# Nanobody mutations against a Variovorax NIPSNAP protein

The target was a NIPSNAP protein from Variovorax.

Target sequence: MSSKHLFIEQWTPRPAWIARTPAERRAFADAVLGAIEAMKAGGIRTLGWGAADRGVDHADPAAAFWAVWEMDSAEAVAGFRQGVEASGWYTLFEQHNTTGVAQTPAQVLELLAGLPS

Starting nanobody (VHH), numbered sequentially along the chain: EVQLVESGGGLVQPGGSLRLSCAASGFTFSGDHLIGWVRRAPGKGEELVAYILIDIGLTDYADSVKGRFTISADISKNTAYLQMNSLRVEDTAVYYCAKYTDRGSSIEIHWGQGTLVTVSS

Predicted structure:
Amino acid sequence: MSSKHLFIEQWTPRPAWIARTPAERRAFADAVLGAIEAMKAGGIRTLGWGAADRGVDHADPAAAFWAVWEMDSAEAVAGFRQGVEASGWYTLFEQHNTTGVAQTPAQVLELLAGLPS
Amino acid sequence: EVQLVESGGGLVQPGGSLRLSCAASGFTFSGDHLIGWVRRAPGKGEELVAYILIDIGLTDYADSVKGRFTISADISKNTAYLQMNSLRVEDTAVYYCAKYTDRGSSIEIHWGQGTLVTVSS
Repeated sequence: MSSKHLFIEQWTPRPAWIARTPAERRAFADAVLGAIEAMKAGGIRTLGWGAADRGVDHADPAAAFWAVWEMDSAEAVAGFRQGVEASGWYTLFEQHNTTGVAQTPAQVLELLAGLPS
Repeated sequence: EVQLVESGGGLVQPGGSLRLSCAASGFTFSGDHLIGWVRRAPGKGEELVAYILIDIGLTDYADSVKGRFTISADISKNTAYLQMNSLRVEDTAVYYCAKYTDRGSSIEIHWGQGTLVTVSS
């Protein structure tokens, strides 16, 4: 059985992104699209990307955009983390990450119910 | 005609505060407008220190000012603001209000005339 990992990214453009020309932004976006395709061979797949609905109850004010990924292994997660850092993504976007081994709702609820008093 | 007029600059000691204003005319702030504050220090290039996308109130800051500066806008007064706290000598610069417009292959920027901020003991 393979252990799936989910990786959740949420970000807001930094001033450094705003200061780029449209041509520079498109070139970076094209490179990211190419990297997404290439990452499939390494067991890394996007599940979805989007602009945040900031009007939802309890919205995260730091999230203007979001992406969810699936990775086949901890090694794939480590490679993904290194690749995003090397691309310069964090110099352009202020981002918060959440990741972990995918569990069932029952498993997570058992963990919550068993927390110390 | 699109005009942006900055005010609120001046001389302040390190650790002090100033609030810059950017009064817009020739257009009304609307949700799709992106307004920024750019500074030019002597002998240095331009730095976009903060921006706001009016539509959703999206903001972010350069690392050099994060936690100290706050950008905001009052649509009813057609004015953007930069609250600058805990000022440092390196914040000394001419501060410009800028309206960014995406023209596809280029960005069109409408600039204000600038307001001088001097941080000195």

All structures and outcomes were computed rather than measured, so every statement about binding is a prediction from a modeled interface.

## 1. S105D

The binder's CDR3 mutation S105D left predicted affinity about the same. Serine had only grazed target P22 and R26, and aspartate did likewise, forming no salt bridge with the nearby arginine. The starting design remained the baseline.

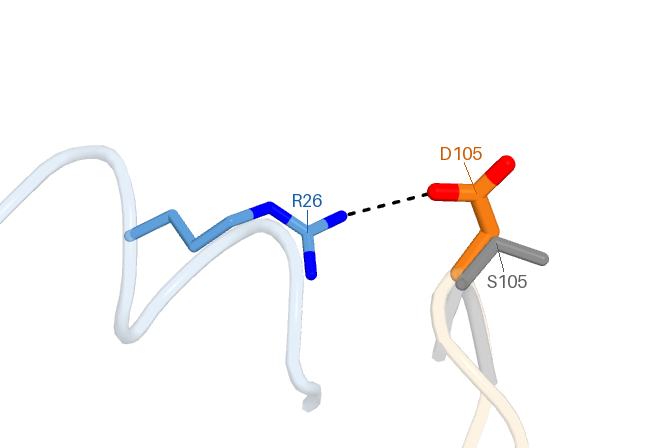
Binder S105D near target R26, with the old side chain in gray, the new one in orange and target residues in blue. Throughout, dashed lines are the polar contacts of just the one model drawn; the text goes by what most predictions agree on, which may be fewer bonds.

## 2. G104M

G104M, in CDR3, was predicted to destabilize the complex. The glycine backbone had hydrogen-bonded to target R26, whereas the methionine design could not be placed reliably. Glycine allows backbone angles that other residues resist, so the mutation may have disturbed the loop's shape.

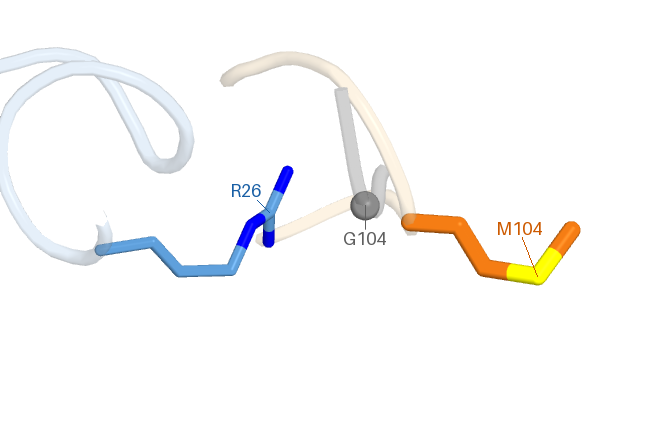
Binder G104M beside target R26.

## 3. L34S and I56Q

The design combining L34S in CDR1 with I56Q in CDR2 ranked lower than the baseline. Binder L34 had rested against target I18, and binder I56 against target R54. With both made polar, the binding arrangement became uncertain. Lost nonpolar contact was a plausible cause, but the two mutations' effects could not be separated.

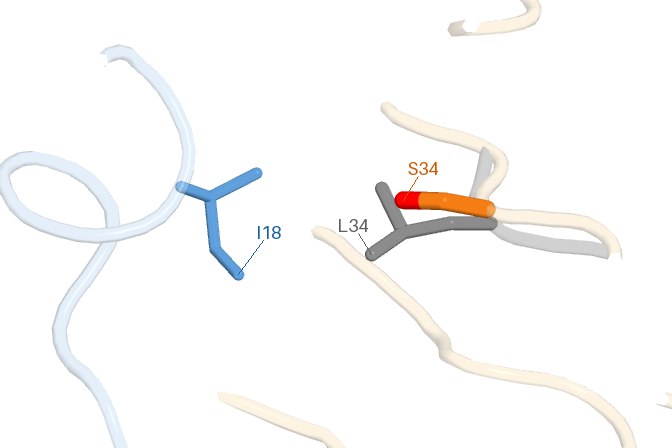
Binder L34S beside target I18.

## 4. S106R

With S106R in CDR3, the nanobody was predicted to bind more weakly. Serine had made only marginal contact with target P22, and the arginine design gave no dependable model of the complex. A long, positive side chain may have been unwelcome near the target's R25 and R26.

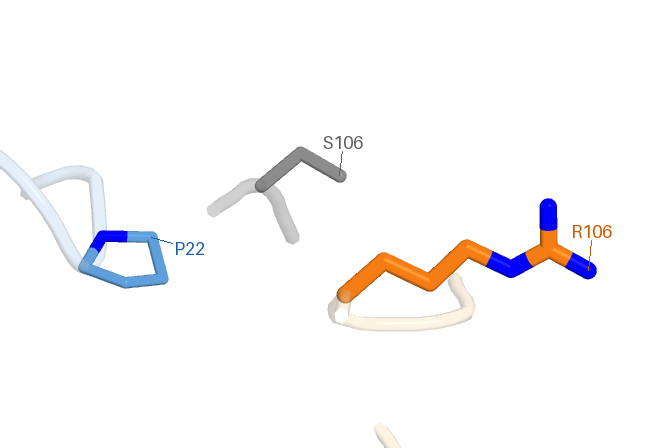
Binder S106R near target P22, with the variant laid onto the earlier design's pose.

## 5. I107Y

Predicted affinity rose with the CDR3 mutation I107Y. Isoleucine had lain against target T21 and P22. Tyrosine kept the P22 contact and reached target R25, both packing against it and forming a hydrogen bond. This polar interaction, unavailable to an isoleucine side chain, may have outweighed the loss of contact between binder L58 and target T12. The design became the baseline.

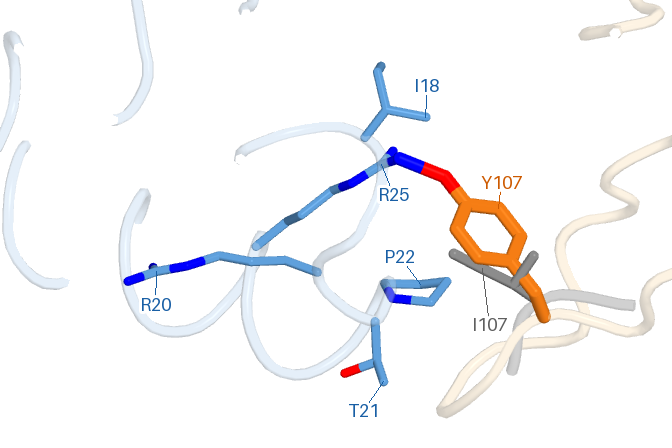
Binder I107Y among target I18, R20, T21, P22 and R25.

## 6. Y51H

Y51H, in CDR2, brought a large predicted loss. Tyrosine had hydrogen-bonded to the backbone of target P13 while covering target P13, P15 and I18. The histidine design had no reliable placement. Its smaller, more polar ring probably could neither cover that nonpolar patch as well nor reach the same backbone partner.

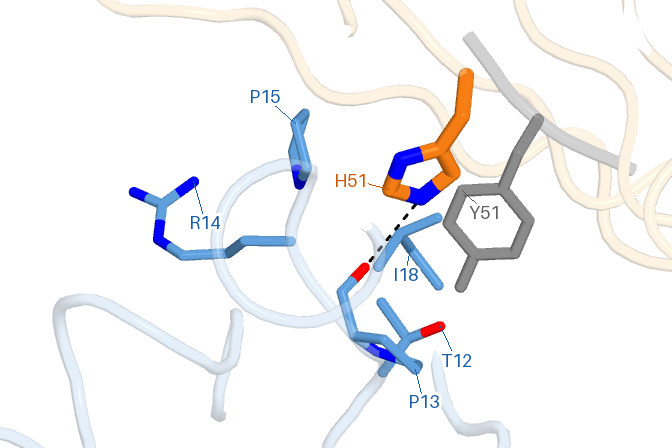
Binder Y51H with target T12, P13, R14, P15 and I18.

## 7. S105D and Y107Q

Together, the CDR3 mutations S105D and Y107Q were predicted to stabilize the complex greatly. Binder S105 had only skimmed target T21, P22 and A23. Aspartate settled against A23, made a backbone-to-backbone hydrogen bond with it and formed a salt bridge with target R26. Binder Q107 exchanged the tyrosine's contacts with target P22 and R25 for hydrogen bonds to the backbone of target I18 and R20.

Elsewhere, binder D102 gained a salt bridge with target R25, and binder G104 lost its hydrogen bond to target R26. The loop appeared to have reseated with its acidic residues facing the arginines. S105D alone had been neutral in the starting design, and Y107Q was not tried alone, so the gain could be assigned only to the pair. Both entered the baseline.

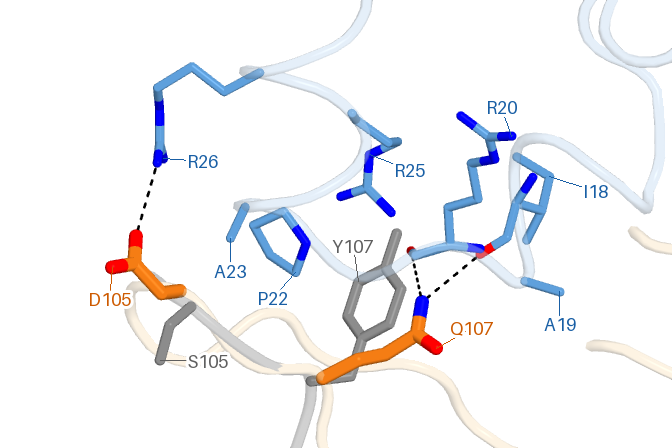
Binder Y107Q and S105D with target I18, A19, R20, P22, A23, R25 and R26.

## 8. L58R

Predicted affinity fell sharply with L58R in CDR2. Leucine had fitted against target T12 and A64, but the arginine design could not be positioned with confidence. These small, uncharged target residues probably offered little to accommodate a long, charged side chain.

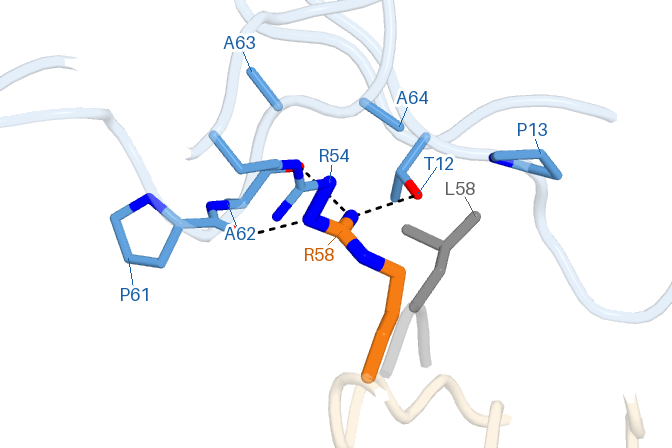
Binder L58R amid target residues including T12, P13, R54 and A64.

## 9. G57A and D102K

Pairing G57A in CDR2 with D102K in CDR3 gave a predicted loss. Binder position 57 only brushed target R54, before and after. At binder position 102, lysine kept the contact with target P22, but lost the salt bridge to target R25 and put a positive charge near target R26. The charge reversal seemed the likelier cause, although this design did not isolate it.

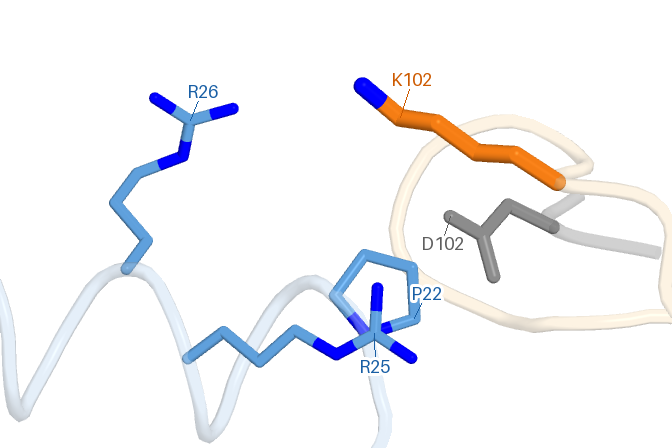
Binder D102K with target P22, R25 and R26.

## 10. Q107E

The design with Q107E in CDR3 was predicted to bind far more weakly. Glutamine had hydrogen-bonded to the backbone of target I18 and R20, while glutamate held no consistent target contact. Binder D102 also lost its contacts with target P22 and R25, and binder D105 its backbone hydrogen bond with target A23, although binder Y100 gained contact with target I18.

Glutamine's amide can donate hydrogen bonds to backbone carbonyls, which glutamate's similarly sized carboxylate cannot. Losing that anchor may have loosened the rest of the loop.

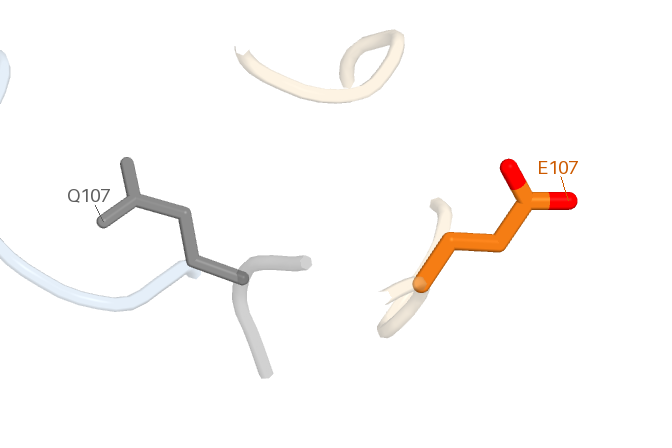
Binder Q107E, with the old binder laid onto the new pose and no target residue close enough to be drawn.

## 11. L58Y and Y100N

L58Y in CDR2 and Y100N in CDR3 were together predicted to destabilize the complex severely. Binder L58 had contacted target T12 and A64, while binder Y100 had scarcely reached target I18. No trustworthy arrangement emerged for the new design. The bulky ring at position 58 may have crowded the target, or losing Y100 may have altered CDR3.

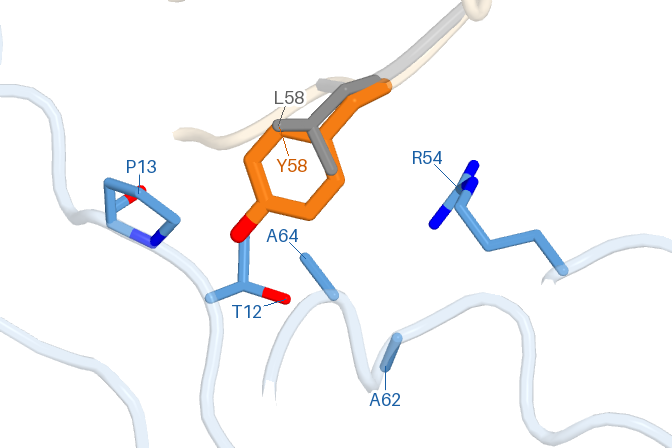
Binder L58Y near target T12, P13, R54, A62 and A64, with the variant laid onto the earlier design's pose.

## 12. D102R

The design carrying D102R in CDR3 ranked lower than the baseline. Arginine still lay against target P22, but the salt bridge with target R25 gave way to a like charge near target R26. This single mutation echoed the lysine in design 9, supporting the inference that this basic surface preferred an acidic partner.

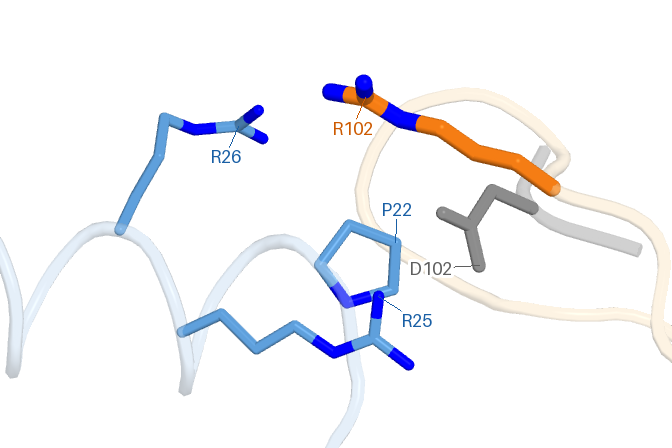
Binder D102R with target P22, R25 and R26.

## 13. L58F and D102L

A large predicted loss followed L58F in CDR2 combined with D102L in CDR3. The modeled complex was too uncertain to read new contacts from. Leucine at binder position 102 could not retain the salt bridge to target R25, and phenylalanine may have fitted poorly where binder L58 had met target T12 and A64. Either or both could have been responsible.

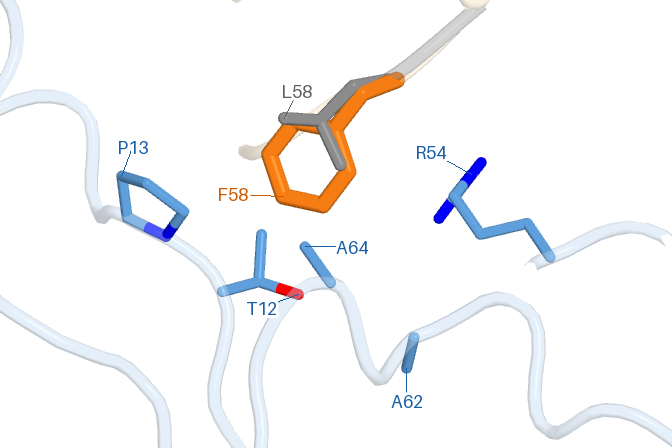
Binder L58F near target T12, P13, R54, A62 and A64, with the variant superimposed on the earlier design's pose.

## 14. Y51F

Predicted affinity fell with Y51F in CDR2. Phenylalanine stayed against target P15 and I18 but lost both the packing and the backbone hydrogen bond with target P13, which binder L58 now touched. Since the two aromatic residues differ only by a hydroxyl, the result suggested that this group's hydrogen bond helped secure the interface.

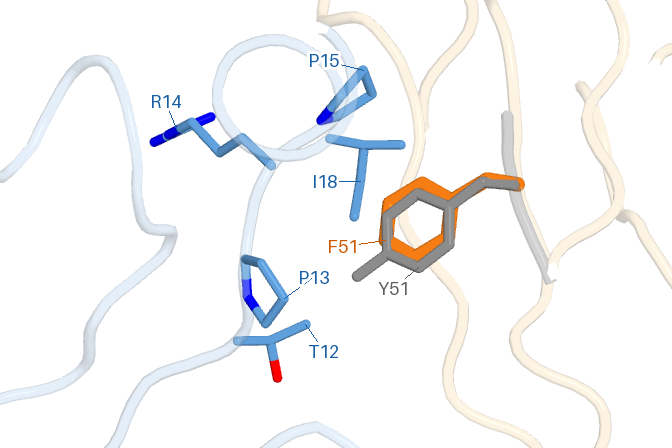
Binder Y51F with target T12, P13, R14, P15 and I18.

## 15. Y51F and G104R

With Y51F in CDR2 and G104R in CDR3, the design ranked far lower than the baseline. Binder F51 covered target P13, P15 and I18 but lacked the hydrogen bond. Binder G104 had been only loosely near target P22 and R26. The new arginine's backbone hydrogen-bonded to R26, while binder D105 lost its backbone bond with target A23. The loss exceeded that of Y51F alone, suggesting an added cost from G104R, perhaps through loop distortion.

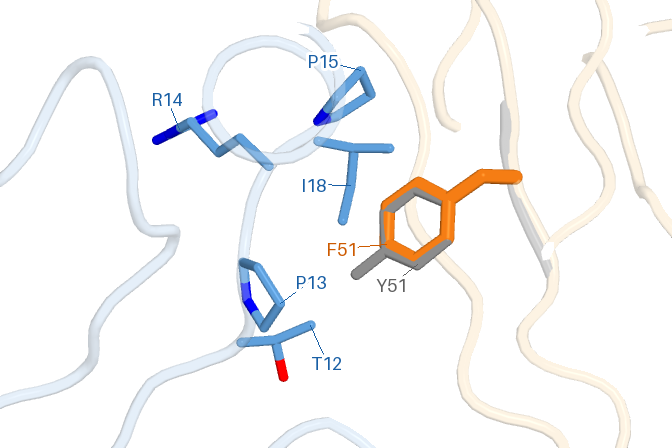
Binder Y51F in the double mutant, with target T12, P13, R14, P15 and I18.

## 16. Y51R and D102Y

The nanobody bearing Y51R in CDR2 and D102Y in CDR3 was predicted to bind much more weakly. Its position on the target was unresolved. The mutations removed both the ring that had covered target P13, P15 and I18 and the charge that had paired with target R25. Both losses plausibly contributed, in unknown proportions.

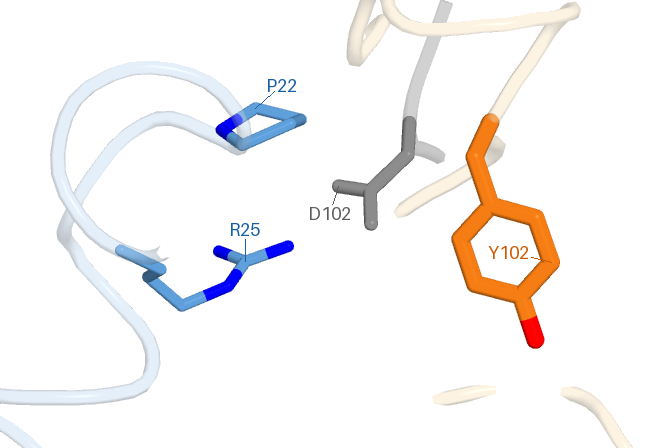
Binder D102Y near target P22 and R25, with the variant laid onto the earlier design's pose.

## 17. L34F

L34F, in CDR1, was predicted to destabilize the complex strongly. Leucine had leaned against target I18, and the phenylalanine design found no convincing binding arrangement. Both residues are hydrophobic, so the ring's greater bulk and rigidity were the likelier problem.

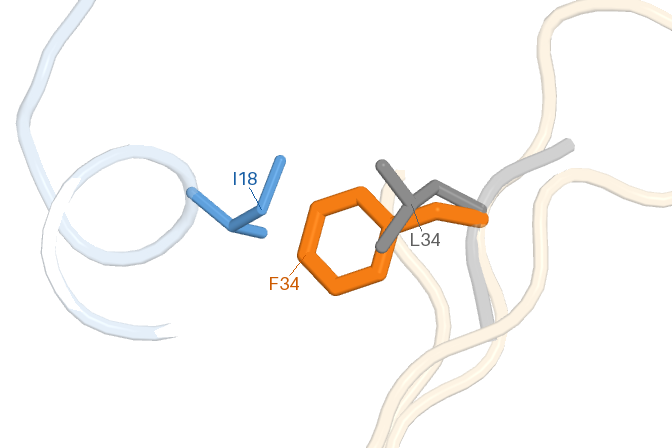
Binder L34F beside target I18, with the variant superimposed on the earlier design's pose.

## 18. L34A

L34A, in CDR1, was predicted to make the nanobody bind more tightly. Leucine had packed against target I18, whereas alanine hardly reached it, so the local contacts did not explain the gain. A smaller side chain may have let neighboring loops settle, although serine had ranked lower when paired with I56Q in design 3. L34A joined the baseline.

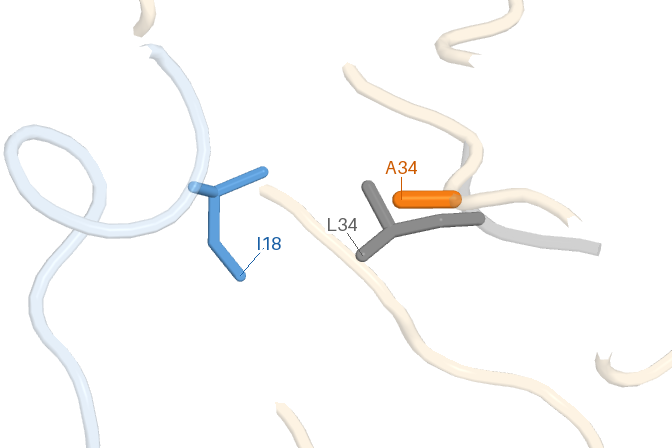
Binder L34A beside target I18.

## The best design

Design 18 was the best overall, carrying L34A, S105D and I107Q relative to the start. It ranked far higher than the starting nanobody, and its interface was modeled with confidence.

Final sequence: EVQLVESGGGLVQPGGSLRLSCAASGFTFSGDHAIGWVRRAPGKGEELVAYILIDIGLTDYADSVKGRFTISADISKNTAYLQMNSLRVEDTAVYYCAKYTDRGDSQEIHWGQGTLVTVSS

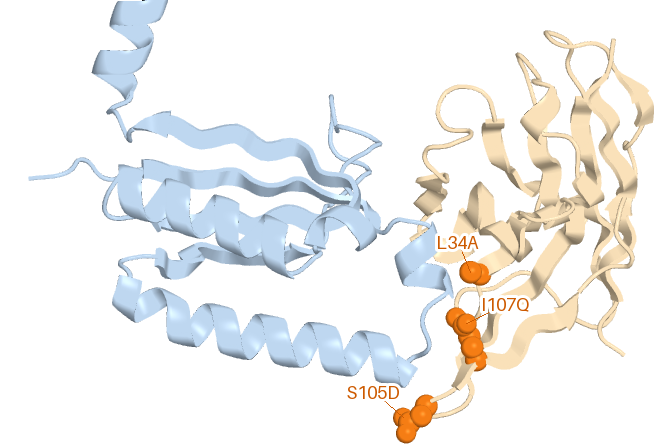
The whole final complex, with the target in pale blue, the binder in pale orange and side chains that differ from the start as orange spheres.

## What this target wants from a binder

The predictions favored nonpolar cover for target P13, P15 and I18, supplied by binder Y51 with help from framework L48. Tyrosine suited position 51, apparently because it combined a ring with a hydrogen bond to the target backbone. Leucine was preferred at binder position 58, against target T12, P13 and A64. At binder position 34, alanine ranked above leucine and phenylalanine far below it.

In CDR3, the predictions favored acidic residues and hydrogen bonds to the target backbone. Binder D102 paired with target R25, and binder Q107 bonded to target I18 and R20. Binder D105, favored alongside Q107, held target A23, although its salt bridge to target R26 was absent from the final model. Framework salt bridges from binder D63 to target R14 and binder K66 to target E94 were present at both start and finish but were never tested.

The predictions argued against positive residues at binder positions 102, 104 and 106, replacing G104 with a long side chain, glutamate at 107 and removing the Y51 hydroxyl. They also disfavored extra bulk at binder positions 34 and 58, though aromatic residues at 58 were tried only alongside other mutations.